Substitutions in a nanobody against a Paracoccus twin-arginine translocation signal domain-containing protein

Target, the twin-arginine translocation signal domain-containing protein from Paracoccus: MKRRDLMRLAPAALVAGAAPPAGAVGVEETPVMKLFREWQPLHQFVCTSASAGMPDEEWNPLHDRVWDIADRIFATPAQTAQDFIAKVICHTVWGEHGLPDEGQNPSLWAEARALIGGAA

Starting nanobody, numbered sequentially along the chain: EVQLLESGGGEVQPGGSLRLSCAASGFKFRRFPMSWYRQAPGKQREWVSVIAWNGNIEYAESVKGRFTISRDNAKNTLYLQMSSLRAEDTAVYYCARDPNFFIEDDHTSWGQGTLVTVKP

Modelled complex:
Amino acid sequence: MKRRDLMRLAPAALVAGAAPPAGAVGVEETPVMKLFREWQPLHQFVCTSASAGMPDEEWNPLHDRVWDIADRIFATPAQTAQDFIAKVICHTVWGEHGLPDEGQNPSLWAEARALIGGAA
Amino acid sequence: EVQLLESGGGEVQPGGSLRLSCAASGFKFRRFPMSWYRQAPGKQREWVSVIAWNGNIEYAESVKGRFTISRDNAKNTLYLQMSSLRAEDTAVYYCARDPNFFIEDDHTSWGQGTLVTVKP
Repeated sequence: MKRRDLMRLAPAALVAGAAPPAGAVGVEETPVMKLFREWQPLHQFVCTSASAGMPDEEWNPLHDRVWDIADRIFATPAQTAQDFIAKVICHTVWGEHGLPDEGQNPSLWAEARALIGGAA
Repeated sequence: EVQLLESGGGEVQPGGSLRLSCAASGFKFRRFPMSWYRQAPGKQREWVSVIAWNGNIEYAESVKGRFTISRDNAKNTLYLQMSSLRAEDTAVYYCARDPNFFIEDDHTSWGQGTLVTVKP
């Protein structure tokens, strides 16, 4: 285990404690959150030691699928602050990487401005 | 099959510069963190730098300010620009495809290495 990974172990507890969101019982989740629910468990399996020992020919398609879902999350308009948080989690891999800045991803920050200024 | 082919190693005087390249094939290059490691004679392989799929960059403290990692996703190529080289930078340098951690694991793929020698 790399030293950096030890310093990043704490974020999993915060996520594990989160209740499912989401306003009224029976209200449909947003498109972003539907994709995020698919992304999160697959990413947690593929991109941690949980998939250690899996042969590459089985592992590679799962890794591709994780990123295919993430690309769809990024391309889907955020409707809520929760949607934007999901995008931040996908961009940073729970904080293991930095968040892209305005020059790297102007549309992400345009969404942030729209959401903080009103209902999206 | 994953292939990583390093080039650009050679002999250089102290204070000199070299640029290493790593040509990648057999996987979706843009979707992986890409790293440089090095191994000096008689020592364990050590991490040098990583560039994440989203462009975020980290360096080992010993090379920060002297080395620059970059990637060209259109050419499936990873680079390491080394400047202000010192004798202690003498090592075999390895390109690596990391699966989403800075931890070497079963799914890390390695090149064969390119030798950098900084003459005294």

Every structure and binding outcome here came from computation, and none was measured.

Step 1. N100D and D106P were made together in CDR3, where N100 had packed on target C47 and D106 had hydrogen-bonded to the backbone of target G53. Relative to the starting design, the pair made the predicted interaction stronger and became the baseline. D100 kept the C47 contact, P106 rested on target A52, and binder R31 gained a salt bridge to target D64. Proline may have stiffened the loop, but neither substitution could be credited alone.

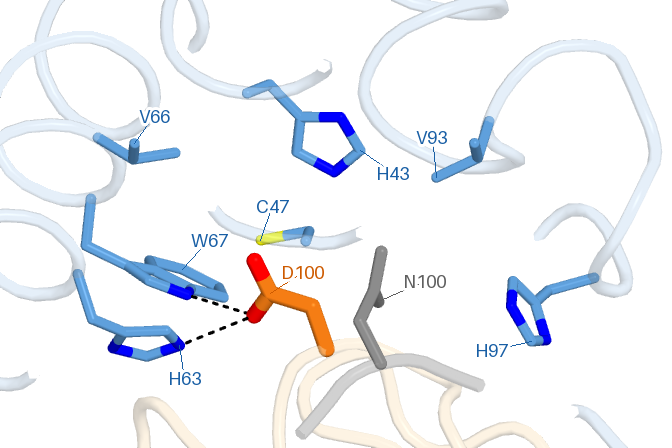
N100D near target H43, C47, H63, W67 and H97, with the old side chain gray, the new one orange and target residues blue. The close-ups each come from a single predicted structure, whose polar contacts are dashed; the discussion ignores those that don't recur across predictions.

Step 2. R31Y replaced a CDR1 arginine that had formed salt bridges with target D64, D68 and D71 and touched W67. Introduced into the baseline, it produced a gain in predicted binding and was carried forward. Y31 packed against target D64, W67 and D68 and hydrogen-bonded to D68 and D71. New salt bridges also joined binder K28 to target D68 and binder D100 to target K2. Tyrosine probably suited this acidic helix by covering its surface with a ring while still offering a polar group to the aspartates.

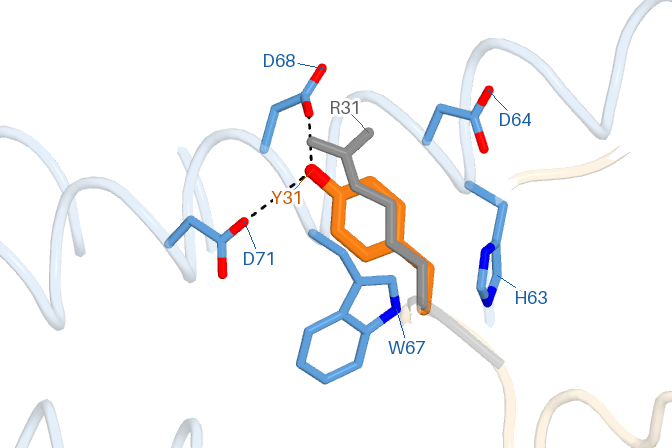
R31Y beside target H63, D64, W67, D68 and D71.

Step 3. D105N and H107Y changed CDR3. D105 had paired with target R4, while H107 had lain against target A52, D56 and W59 and hydrogen-bonded to the M54 backbone. Predicted affinity was roughly maintained, and the baseline stayed. N105 found no lasting partner, and binder D100 lost its salt bridges. Y107 packed on target W59 and bonded to the S51 and M54 backbones, suggesting that another polar aromatic could fill the histidine's role.

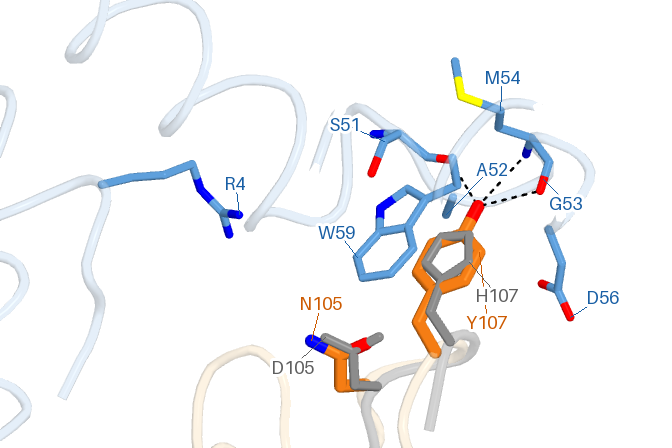
H107Y and D105N with target R4, S51, A52, M54, D56 and W59.

Step 4. N56D in CDR2 was combined with D105T in CDR3. N56 had touched target G98 and bonded to its backbone, and D105 had paired with target R4. The variant's computed affinity fell far below the baseline, and it was dropped. D56 kept the backbone bond and added target H97, while T105 held no steady contact. The pose shifted, taking binder Y31 off target D64 and D68. The new charge at 56 may have been responsible, though this step could not separate the substitutions.

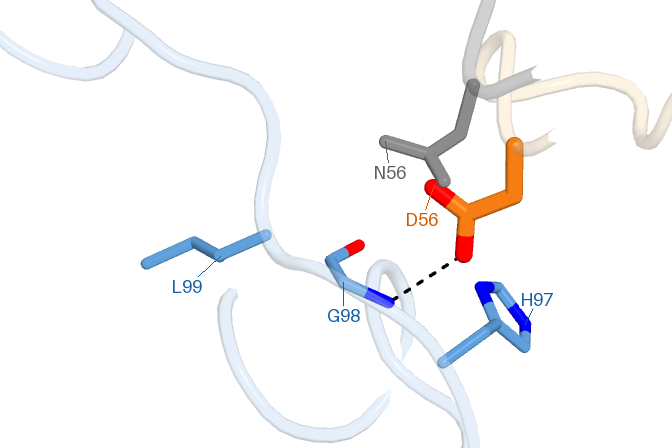
N56D beside target H97, G98 and L99.

Step 5. Y31L replaced the CDR1 tyrosine that had packed on target D64, W67 and D68 and bonded to D68 and D71. The binder bearing it was predicted to stick far worse than the baseline and was discarded. It could not be placed reliably, so its contacts were unknown. Leucine lacks both the flat ring and the hydroxyl, and hydrophobic bulk alone was probably a poor match for the aspartates.

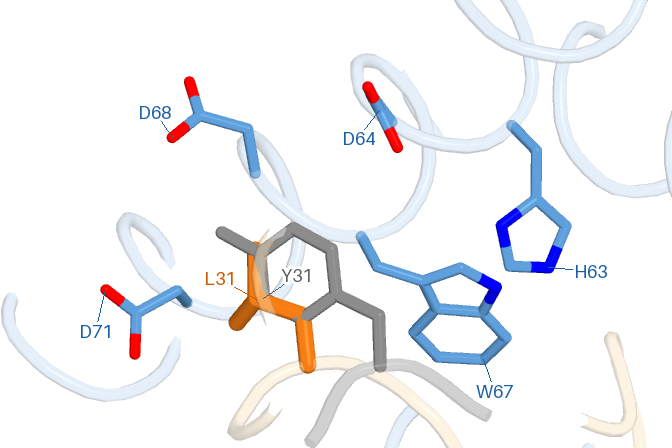
Y31L with target H63, D64, W67, D68 and D71.

Step 6. D105G removed the CDR3 side chain that had formed a salt bridge with target R4. Relative to the baseline, it made the modelled interaction neither stronger nor weaker and was not kept. G105 had no persistent contact, and binder H107 exchanged its hydrogen bond to target M54 for bonds to S51 and D56. The salt bridge from 105 appeared dispensable, as solvent-exposed charge pairs often are.

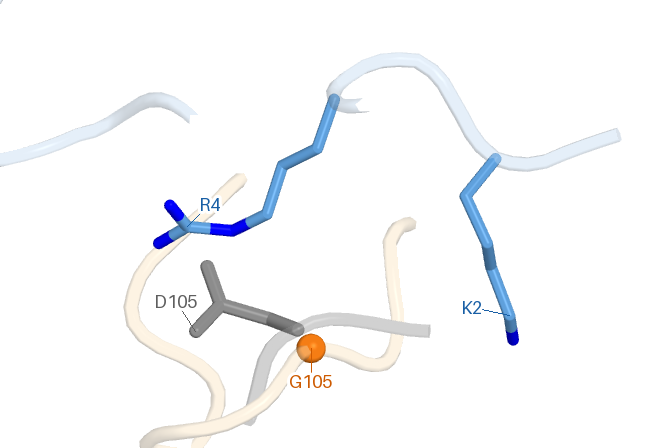
D105G near target K2 and R4.

Step 7. D100P and D105S replaced two CDR3 aspartates. D100 had paired with target K2 and R4, and D105 with R4. Together they produced a large loss in predicted binding, so the baseline stood. P100 packed against target C47, W59 and H63, and S105 made no steady contact. The binder moved, and its N54 lost a bond to the target G98 backbone. Since 105 had tolerated glycine, the likelier cause was proline restricting the backbone at 100, although it was not tested alone.

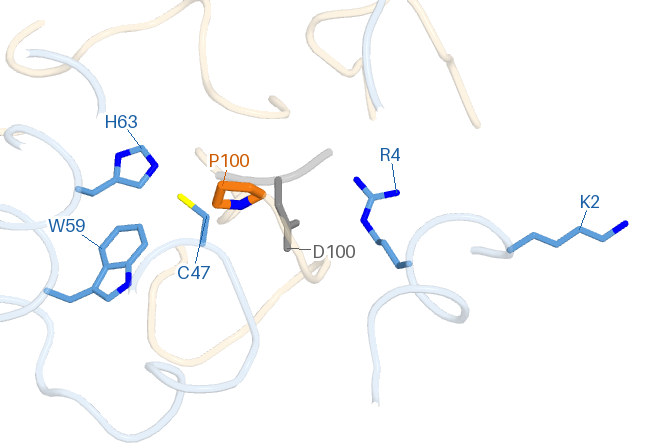
D100P with target K2, R4, C47, W59 and H63.

Step 8. H107I replaced the CDR3 histidine that had contacted target A52, D56, W59 and the M54 backbone. With the baseline as reference, predicted affinity decreased sharply, and the substitution was dropped. No trustworthy pose emerged. Histidine and tyrosine had both offered a ring and a hydrogen-bonding group here, and branched isoleucine plausibly failed because it offered neither.

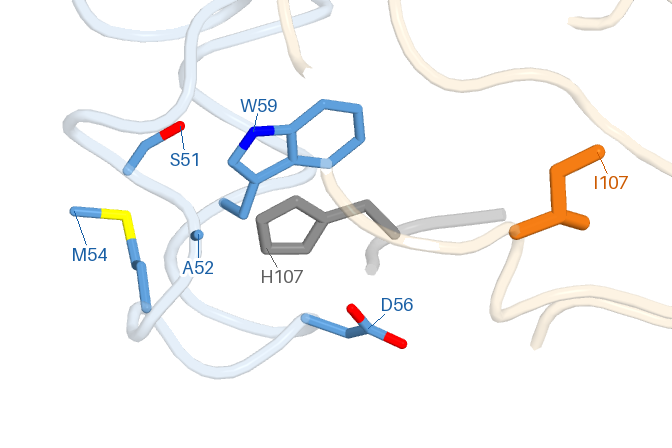
H107I, laid onto the earlier design's pose, with target S51, A52, M54, D56 and W59.

Step 9. E104I changed a CDR3 glutamate that had only grazed target M1 and K2. The variant's computed affinity about matched that of the baseline, which was retained. I104 settled on no target residue, and binder D100 lost its salt bridges to target K2 and R4. Position 104 seemed too peripheral for its charge to matter much.

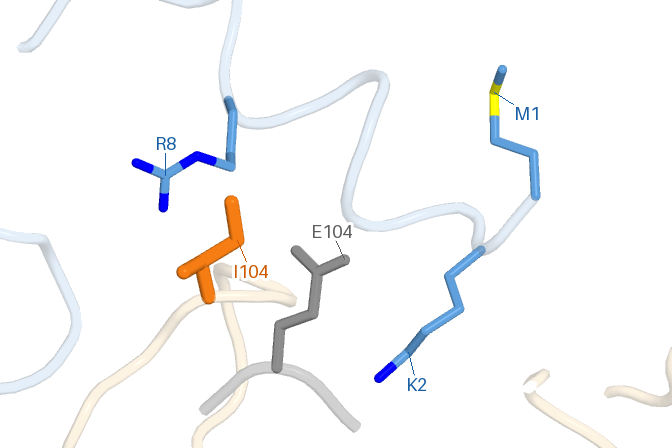
E104I near target M1, K2 and R8.

Step 10. F32V shortened a CDR1 residue that had packed against target W59 and H63. This binder was predicted to hold the target far less well than the baseline and was set aside. V32 reached only H63, and in the shifted pose binder Y31 lost target D64 and D68. The phenyl ring probably spanned this stretch of helix and helped seat the neighbouring tyrosine.

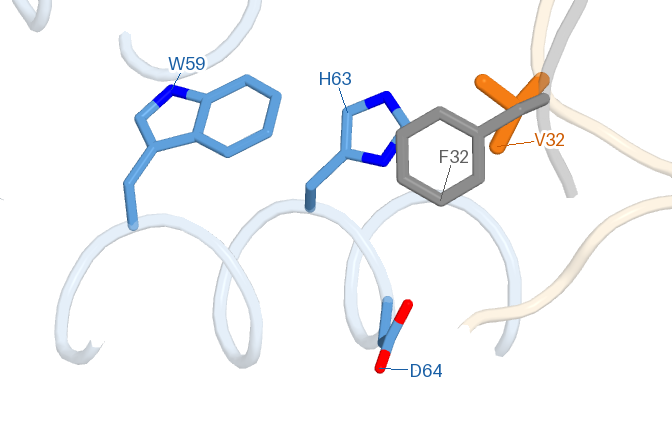
F32V beside target W59, H63 and D64.

Step 11. D100S and F102N were made in CDR3, where D100 had paired with target K2 and R4 and F102 had lacked a stable partner. They left the predicted interaction about as strong as the baseline's and were not adopted. Neither new residue engaged the target steadily, and binder K28 lost its salt bridge to target D68. These charge pairs apparently contributed little.

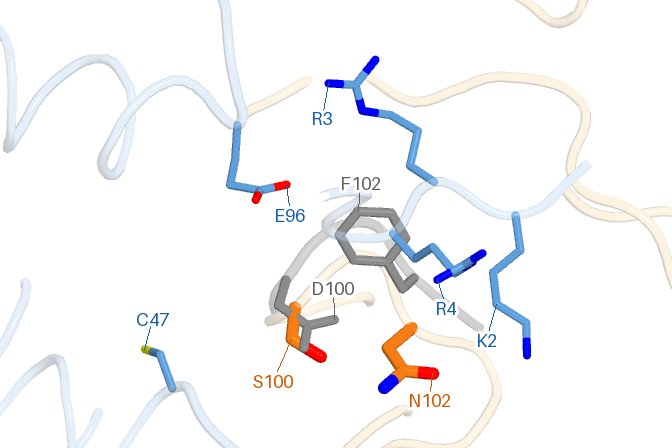
D100S and F102N with target K2, R3, R4, C47 and E96.

Step 12. F102H altered the same CDR3 phenylalanine, which had made no consistent target contact. Introduced into the baseline, it produced no net change in modelled binding and was not kept. H102 was likewise unengaged, binder D100 lost its salt bridges, and binder H107 came off target D56. With no firm partner, position 102 probably had little reason to favor one ring over another.

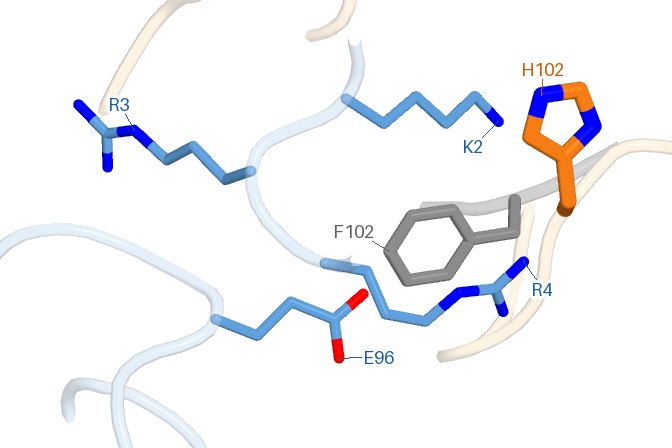
F102H near target K2, R3, R4 and E96.

Step 13. N56D was made alone, at the CDR2 asparagine that had rested on target G98 and bonded to its backbone. Predicted affinity decreased greatly from the baseline, which stayed in place. D56 retained the bond but not the packing, and the binder shifted, its Y31 again leaving target D64 and D68. This substitution was thus enough to account for step 4. A carboxylate, unable to donate hydrogen bonds as an amide does, may have required a different geometry against this loop.

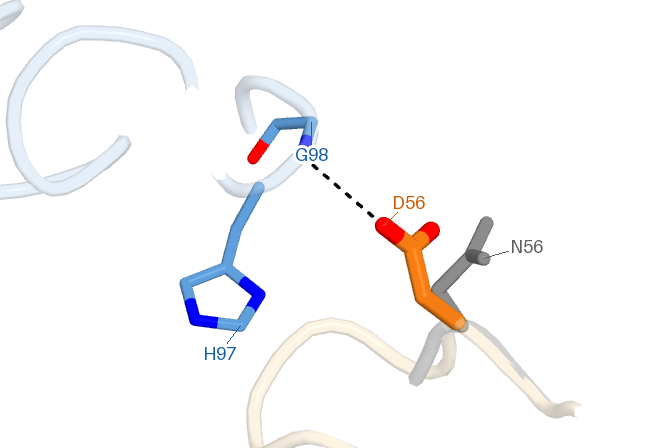
N56D with target H97 and G98, the old binder laid onto the new pose.

Step 14. D100W put a large aromatic in place of the CDR3 aspartate that had paired with target K2 and R4. The variant's expected affinity was level with the baseline, and it was not carried forward. W100 made no lasting contact, and binder H107 lost its packing on target D56. Tolerance of both serine and tryptophan supported a backbone explanation for step 7.

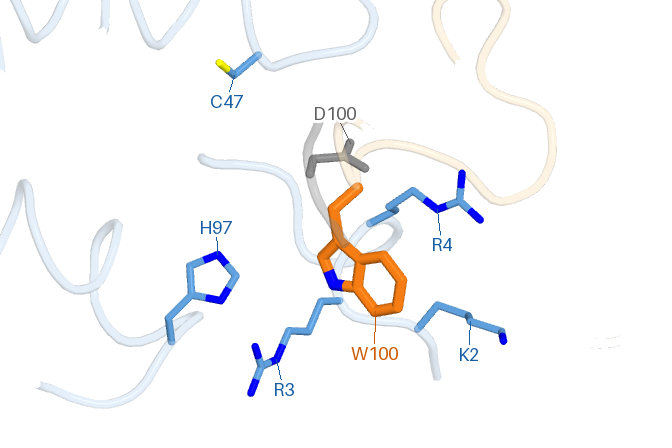
D100W with target K2, R3, R4, C47 and H97.

Step 15. W53A truncated a CDR2 tryptophan that had packed against target W67, F74 and H91. The binder bearing it was predicted to stick better than the baseline and took its place. A53 had no steady target contact, and binder D100 gave up its salt bridges to target K2 and R4 and now lay against H97. The contacts did not explain the gain, though removing the bulky indole may have let neighbouring residues seat more comfortably.

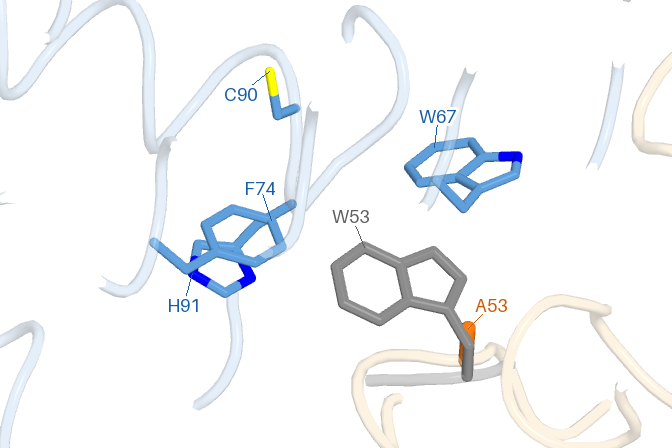
W53A beside target W67, F74, C90 and H91.

Step 16. Y31L was made on the baseline containing A53, where Y31 had still engaged target D64, W67, D68 and D71. It made the predicted interaction much weaker and was dropped. L31 packed on D64 and W67 without the hydrogen bonds, and the pose changed, carrying binder F101 from target C47 and T48 to E96 and H97. As in step 5, nonpolar packing alone appeared insufficient.

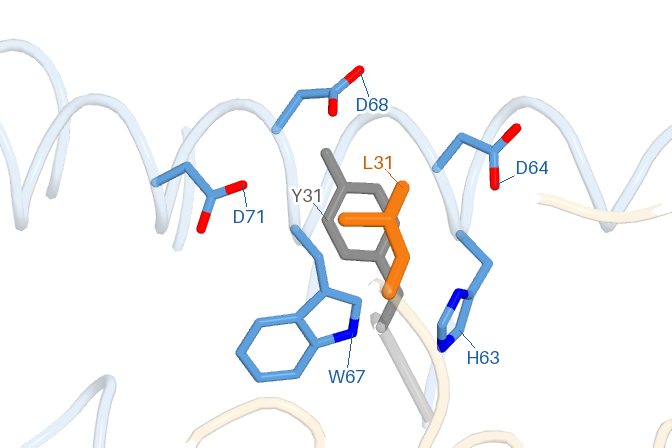
Y31L among target H63, D64, W67, D68 and D71.

Step 17. D100E and H107I were combined in CDR3. D100 had packed on and hydrogen-bonded to target H97, and H107 had contacted target A52, M54, D56 and W59. The pair produced a large loss in computed binding, leaving the baseline unchanged. No dependable pose was obtained. H107I was the likelier cause, given step 8, but a contribution from D100E could not be excluded.

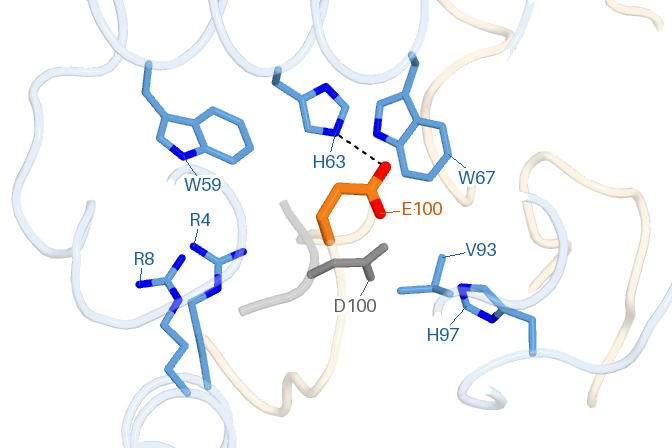
D100E with target R4, R8, W59, H63, W67, V93 and H97.

The best design came from step 15, carried R31Y, W53A, N100D and D106P, and was predicted to bind far better than the start, with a confidently modelled interface.

Final sequence: EVQLLESGGGEVQPGGSLRLSCAASGFKFRYFPMSWYRQAPGKQREWVSVIAANGNIEYAESVKGRFTISRDNAKNTLYLQMSSLRAEDTAVYYCARDPDFFIEDPHTSWGQGTLVTVKP

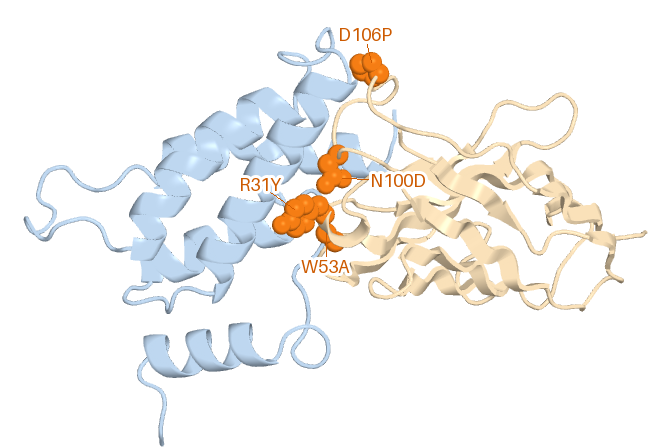
The whole final complex, with the target pale blue, the binder pale orange and side chains that differ from the start as orange spheres.

The predictions favored aromatic side chains along the target helix from D56 to D71. Binder position 31 did best with tyrosine, which combined packing on target W67 with hydrogen bonds to D68 and D71. Position 32 favored phenylalanine, reaching both target W59 and H63. Position 107 favored a polar ring, histidine or apparently tyrosine, against target W59 and the M54 backbone. In CDR2, the models preferred neutral asparagine at 56, beside target G98, and alanine over tryptophan at 53. Binder D100 and P106 were favored as a pair, although 100, 102, 104 and 105 each tolerated change, and salt bridges to target K2 and R4 seemed to add little. The predictions argued against the aliphatic replacements tried at binder 31, 32 and 107, aspartate at 56 and, less certainly, proline at 100.